Target, an IS110 family transposase: MKYYSGLDVSLKETFISIVDEKGKIVKEEVVASESDAIAKCLLDQDKRYEVIGIESGQLSISMCKELRSFGLPVVCVDARHMAAALDFFRN

Starting nanobody, numbered sequentially along the chain: QVQLQESGGGLVQAGGSLRLSCVASGRDFNLDNAVWFRQAPGKERKFVAAIIGKKIIYAESVKGRFTISRDNAKNTVHLQMNSLKPEDTAVYYCHSYHWQLDALYWGKGTQVTVSS

The two are predicted to dock like this:
């Protein structure tokens, strides 16, 4: 079973979405924009993520590295690149 | 050349304690971060505890009973497991990210068995 997650990181809060391979939303949650809070939400699901996309431009670079240190398969993209990549893989 | 080695597993009675260790070896492998996972027979691997710098998180099932810590002088991360329950029986794996190699590493695991 494969899962995917998107992270919309703002200065104070991060919106987390988790979807299954069919696109069904499994979880949506808002947490503090801290790597430990985000990682706990993702790790508590006990799911294998195929990829986790992070949207926050320049502010997401250190967040991406910290989340990877938690063992999460995070890739750092801005919103424009993420949307185009998702459209490409869907089609 | 680069590897993680777990130790400290064994058989213990319920209510007892064990201390697991994860030691990193190899060029430029500073154990700045570690995640413990566990896997019971026939079950999926589950998150237990993580330490990244000063940030620590625990799975709810172990919070208050397990303590993760880092000994920088020995390049070692520890998992102190107290008040052990039969449900804690599993192979425990250490997992860490190597900043210089940009790679994730797993240990071979150490068996913990908690008898009732």
């Amino acid at each position: 079973m494969k899962y995917y997650s998107g992270l919309d990181v703002s200065l104070k809060e991060t919106f987390i979405s988790i979807v299954d391979e069919k696109g069904k939303i499994v979880k949506e949650e808002v947490v503090a924009s801290e790597s430990d809070a985000i990682a706990k939400c993702l790790l508590d699901q006990d799911k294998r993520y195929e990829v986790i996309g992070i949207e926050s431009g320049q502010l997401s670079i250190s967040m991406c590295k910290e989340l990877r240190s938690f063992g999460l398969p995070v890739v750092c993209v801005d919103a424009r690149h993420m949307a185009a990549a998702l459209d490409f893989f869907r089609n | 050349q680069v590897q993680l080695q777990e130790s400290g597993g064994g058989l213990v009675q319920a209510g007892g304690s064990l201390r697991l260790s994860c030691v990193a070896s190899g060029r430029d492998f500073n154990l700045d971060n570690a995640v413990w996972f566990r896997q019971a027979p026939g079950k999926e691997r589950k998150f237990v505890a993580a330490i990244i710098g000063k940030k620590i998180i625990y799975a709810e099932s172990v919070k208050g009973r397990f303590t993760i810590s880092r000994d920088n002088a020995k390049n070692t991360v520890h998992l102190q497991m107290n008040s052990l329950k039969p449900e804690d029986t599993a192979v425990y794996y250490c997992h860490s990210y190597h900043w210089q190699l940009d790679a994730l590493y797993w240990g071979k695991g150490t068996q913990v068995t908690v008898s009732s």

All structures and binding effects described here were computed, not measured.

## Trial 1: Lys55Arg

Binder Lys55, in CDR2, formed salt bridges with target Glu34 and Glu66, hydrogen-bonded to Ser35 and rested against Asp36. Against the parent sequence, Lys55Arg likely lost on binding. No reliable pose emerged. Arginine kept the charge, so its broader tip may have fitted this acidic site poorly.

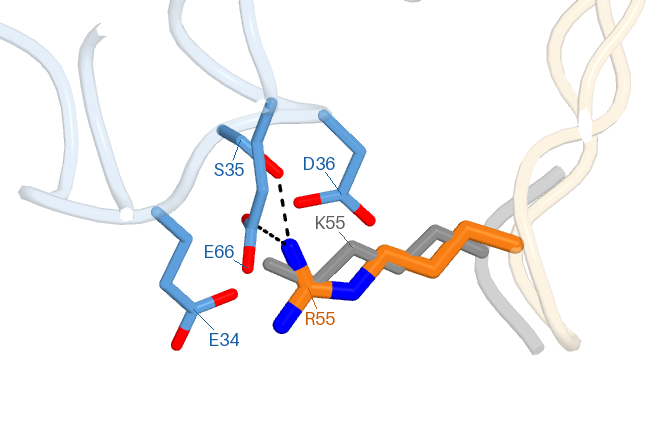
Lys55Arg beside target Glu34, Ser35, Asp36 and Glu66, with the old side chain gray, the new one orange and target residues blue. Each close-up shows one of several predicted models, with close polar atoms joined by dashes; the description keeps to bonds found in a majority of the models.

## Trial 2: Leu101Ile + Leu104Phe

In CDR3, binder Leu101 had no consistent target contact, and Leu104 only grazed target Arg68. The pair was predicted to boost binding and was carried forward. Ile101 stayed clear, while Phe104 packed against Arg68 and binder Tyr97 gained a hydrogen bond to that arginine. An aromatic face can suit arginine's flat guanidinium group, although neither substitution was tested alone.

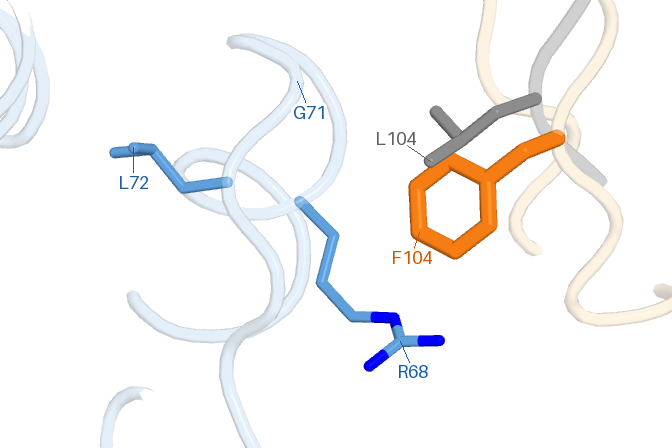
Leu104Phe near target Arg68, Gly71 and Leu72.

## Trial 3: Lys55Gly

This substitution removed the binder side chain bridging target Glu34 and Glu66. Once it was introduced, the modelled interaction weakened sharply, and the binder could not be placed with confidence. Taken with the arginine result, this suggested that lysine's charge and shape both mattered.

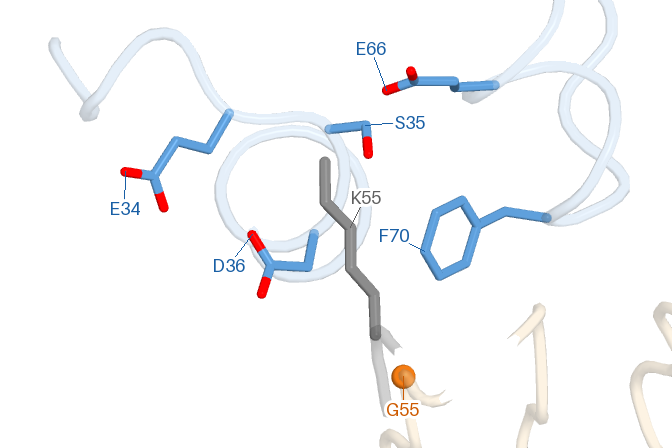
Lys55Gly near target Glu34, Ser35, Asp36 and Glu66.

## Trial 4: Ala50Trp

Binder Ala50, in CDR2, lay against target Phe70. With tryptophan there, binding was expected to fall far below that of the parent sequence. The pose became uncertain, probably because a space suited to a methyl group could not hold an indole.

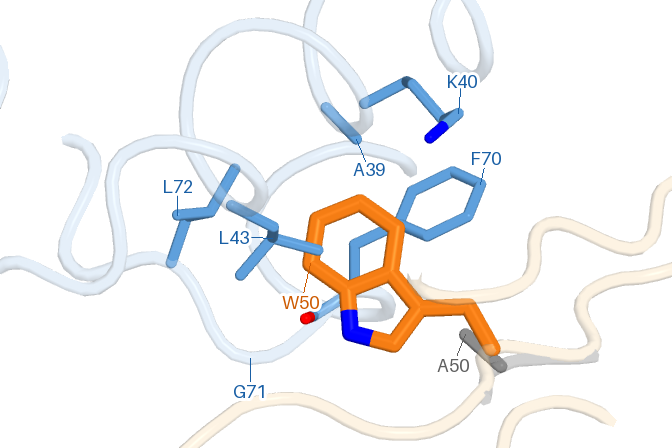
Ala50Trp laid onto the parent's pose, near target Ala39, Leu43 and Phe70.

## Trial 5: Ile57Val + Tyr58Phe

In CDR2, binder Ile57 touched target Asp36, Ala39, Lys40 and Phe70, while the Tyr58 backbone hydrogen-bonded to Lys40. The pair likely lost to the parent sequence on binding. Phe58 kept the backbone bond, but the shorter Val57 no longer reached Ala39. Looser packing was a plausible cause, though the missing tyrosine hydroxyl could also have contributed.

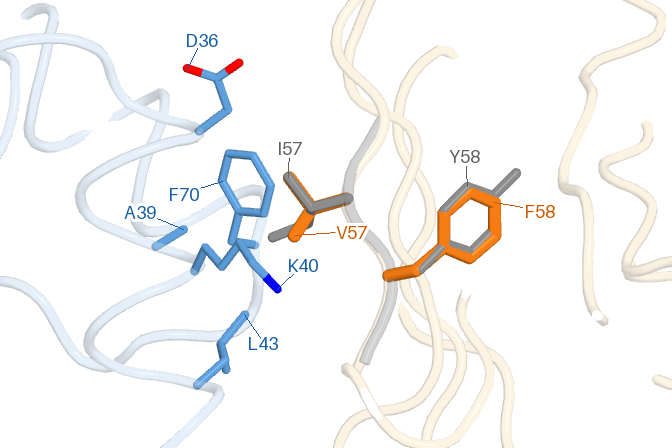
Ile57Val + Tyr58Phe near target Asp36, Ala39, Lys40 and Phe70.

## Trial 6: Phe104Trp

Binder Phe104 packed against target Arg68. Tryptophan boosted predicted binding, and this variant became the parent sequence. Trp104 kept that packing, extended to target Leu72 and Pro73, and hydrogen-bonded to the Arg68 backbone. The indole apparently offered both a wider surface and a well-placed NH donor. Elsewhere, a like-charge encounter between binder Glu60 and target Asp44 disappeared.

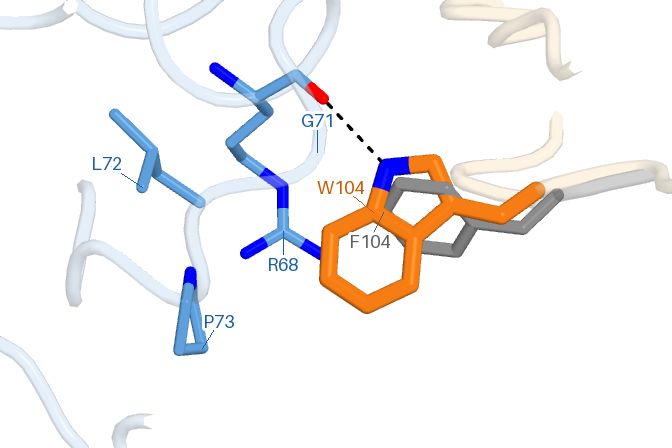
Phe104Trp beside target Arg68, Leu72 and Pro73.

## Trial 7: Trp104Tyr

Binder Trp104 covered target Arg68, Leu72 and Pro73 and bonded to the Arg68 backbone. With tyrosine in its place, the computed interaction weakened greatly. Tyr104 still packed against and hydrogen-bonded to Arg68, but the backbone bond and the Leu72 and Pro73 contacts were gone, and binder Glu60 again approached target Asp44. A single ring seemed unable to match the indole's coverage and geometry.

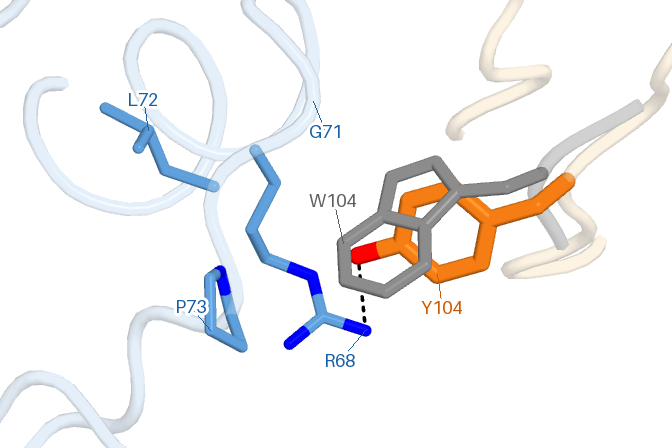
Trp104Tyr beside target Arg68, Leu72 and Pro73.

## Trial 8: Ile57Tyr + Tyr97Leu

Binder Ile57 sat among target Asp36, Ala39, Lys40 and Phe70; Tyr97, in CDR3, touched target Ser69 and Arg68, hydrogen-bonding to the latter. Binding was expected to decrease steeply relative to the parent sequence. No dependable pose was found. Crowding at 57, loss of the phenol at 97, or both could have been responsible.

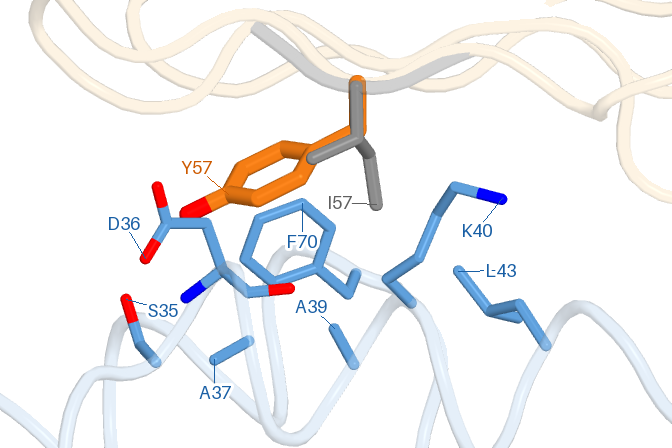
Ile57Tyr laid onto the parent's pose, near target Asp36, Ala39, Lys40 and Phe70.

## Trial 9: Gln100Leu

Binder Gln100, in CDR3, made no lasting contact with the target. Against the parent sequence, Gln100Leu likely lost on binding. Leucine made no lasting contact either, so the contacts did not explain the result.

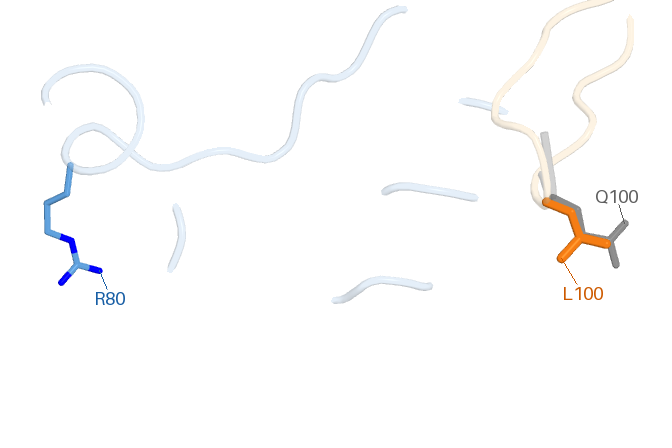
Gln100Leu shown with target Arg80.

## Trial 10: Trp104Met

Here a flexible chain replaced the binder indole lying across target Arg68, Leu72 and Pro73. The substitution greatly reduced predicted binding. Met104 merely brushed Arg68, much as the original leucine had, suggesting that hydrophobicity alone was insufficient.

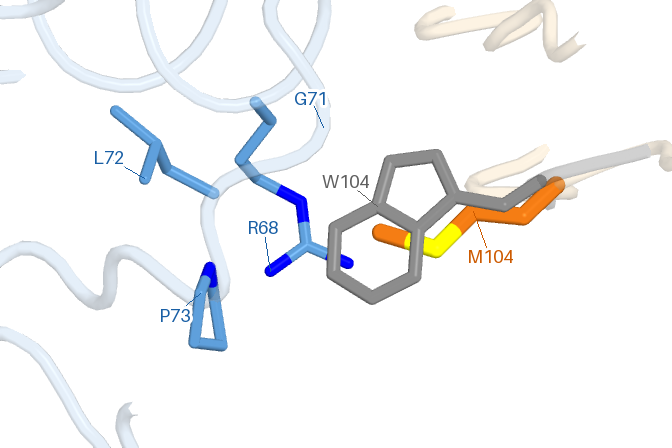
Trp104Met near target Arg68, Leu72 and Pro73.

## Trial 11: Ile57Tyr

Binder Ile57, which contacted target Asp36, Ala39, Lys40 and Phe70, was now changed alone. The modelled interaction weakened markedly. Tyr57 retained only Asp36 and Phe70, and nearby binder Lys55 lost its contacts with target Glu34, Ser35 and Asp36. The ring was probably too bulky for this spot and disturbed its neighbor's anchoring.

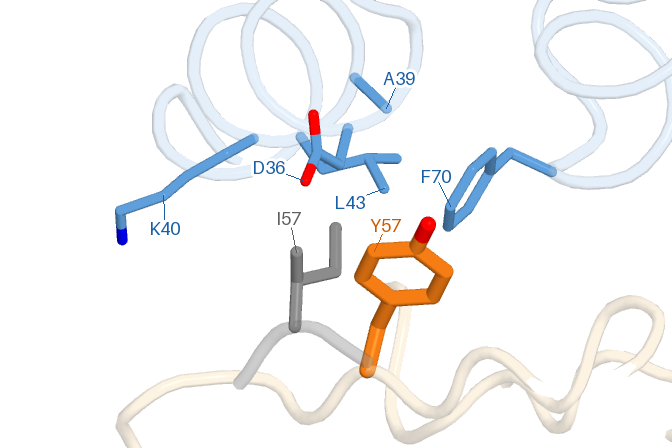
Ile57Tyr near target Asp36, Ala39, Lys40 and Phe70.

## Trial 12: Val35Gln + Ile101Val

Binder Val35, in CDR1, packed against target Phe70, while Ile101 had no regular partner. Binding was expected to decrease relative to the parent sequence. Gln35 kept Phe70, reached target Gly71 and hydrogen-bonded to the Ser69 backbone; Val101 remained out of contact. However, binder Lys55 lost target Glu34, and Trp104 lost target Leu72. The longer, polar glutamine may have shifted the fit, but its effect was not isolated.

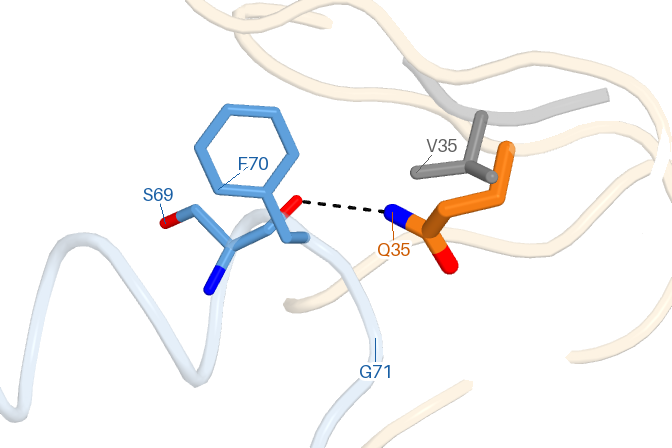
Val35Gln beside target Ser69, Phe70 and Gly71.

## Trial 13: Asn33Asp

Binder Asn33, in CDR1, rested on target Ser69. Against the parent sequence, Asn33Asp likely lost on binding by a wide margin, and no convincing pose formed. Since the two side chains are nearly the same size, the likelier problem was a charge placed against the target without a partner.

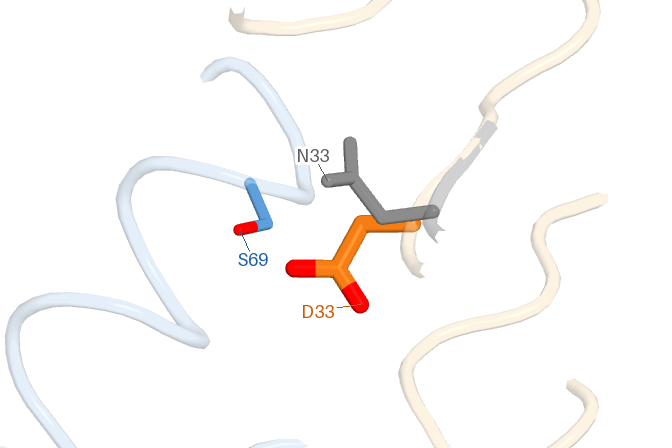
Asn33Asp laid onto the parent's pose, beside target Ser69.

## Trial 14: Ile52Ala

Binder Ile52, in CDR2, touched target Glu66, Ser69 and Phe70. Alanine boosted predicted binding, giving a new parent sequence. Ala52 kept Ser69 and Phe70, and binder Trp99 gained a hydrogen bond to Ser69, although Tyr97 lost its bond to target Arg68 and Trp104 left target Leu72. Less bulk may have let the loops settle better around the helix, but these mixed changes did not fully explain the gain.

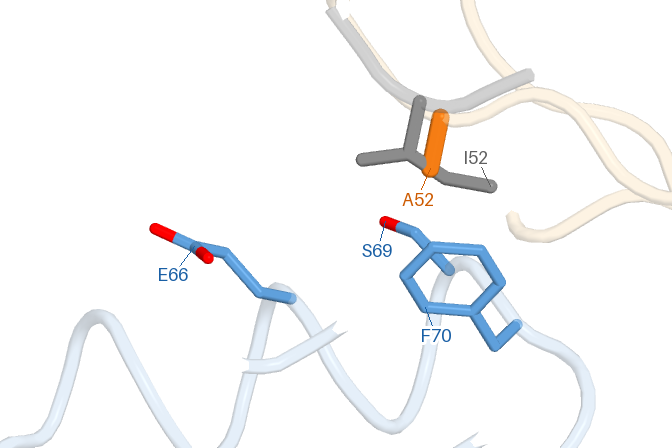
Ile52Ala beside target Glu66, Ser69 and Phe70.

## Trial 15: Asn33Arg + Trp104Lys

Binder Asn33 touched target Ser69, while Trp104 lay on target Arg68 and Pro73 and bonded to the Arg68 backbone. With both replaced, the computed interaction weakened drastically and the pose was unresolved. Lys104 removed the indole and could have repelled Arg68, while Arg33 added bulk and charge; their effects could not be separated.

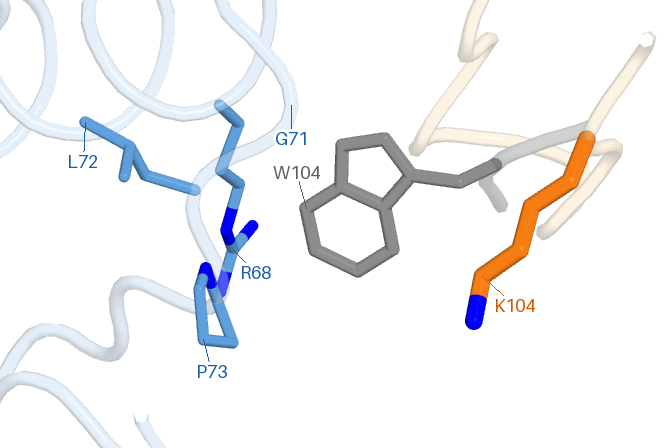
Trp104Lys near target Arg68, Leu72 and Pro73.

## Trial 16: Tyr97Glu + Asp102Gln

In CDR3, binder Tyr97 packed against target Arg68 and Ser69, and Asp102 formed a salt bridge with Arg68. Binding was expected to drop below that of the parent sequence. Glu97 scarcely reached Arg68, and Gln102 made no stable contact. Binder Trp99 also lost its contacts with target Lys65 and Ser69, and Trp104 its backbone bond. Moving the negative charge while removing the ring apparently loosened the loop's grip.

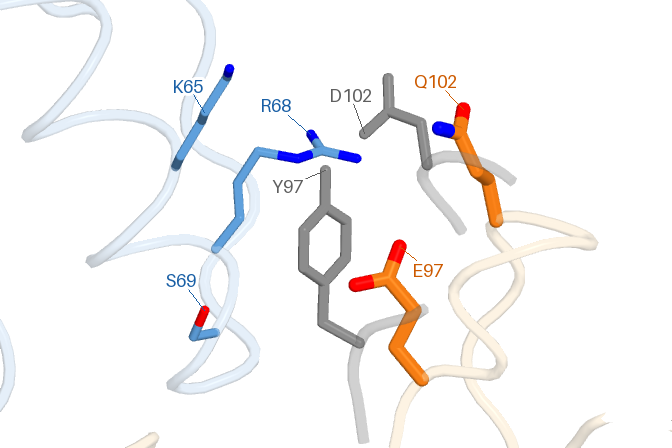
Tyr97Glu + Asp102Gln near target Lys65, Arg68 and Ser69.

## What the target wants

The best design came from trial 14. It carried Ile52Ala + Leu101Ile + Leu104Trp and was predicted to bind far better than the starting nanobody.

Final sequence: QVQLQESGGGLVQAGGSLRLSCVASGRDFNLDNAVWFRQAPGKERKFVAAIAGKKIIYAESVKGRFTISRDNAKNTVHLQMNSLKPEDTAVYYCHSYHWQIDAWYWGKGTQVTVSS

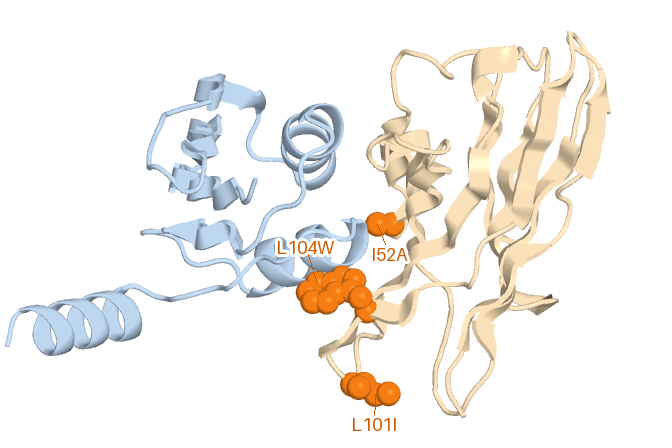
The final complex, with the target pale blue, the binder pale orange and side chains differing from the start as orange spheres.

The predictions favored compact, uncharged binder residues around target Ser69 and Phe70: Asn33, Val35, Ala50 and Ala52. Along the neighboring helix, they favored isoleucine at binder position 57, and lysine at 55 to bridge target Glu34 and Glu66. Around target Arg68 they favored tryptophan at 104, supported by Tyr97 and the Asp102 salt bridge, though those two were only changed in pairs.

Binder Trp99 and the framework also contributed contacts but were never varied: Phe37 and Phe47 met target Leu43, while Lys46 and Glu60 paired with target Asp46 and Lys40, respectively.

The models argued against large rings at binder positions 50 and 57, charge at 33, replacing Lys55 even with arginine, and smaller side chains at 104. Leucine at 100 was also disfavored, despite making no steady contact with the target.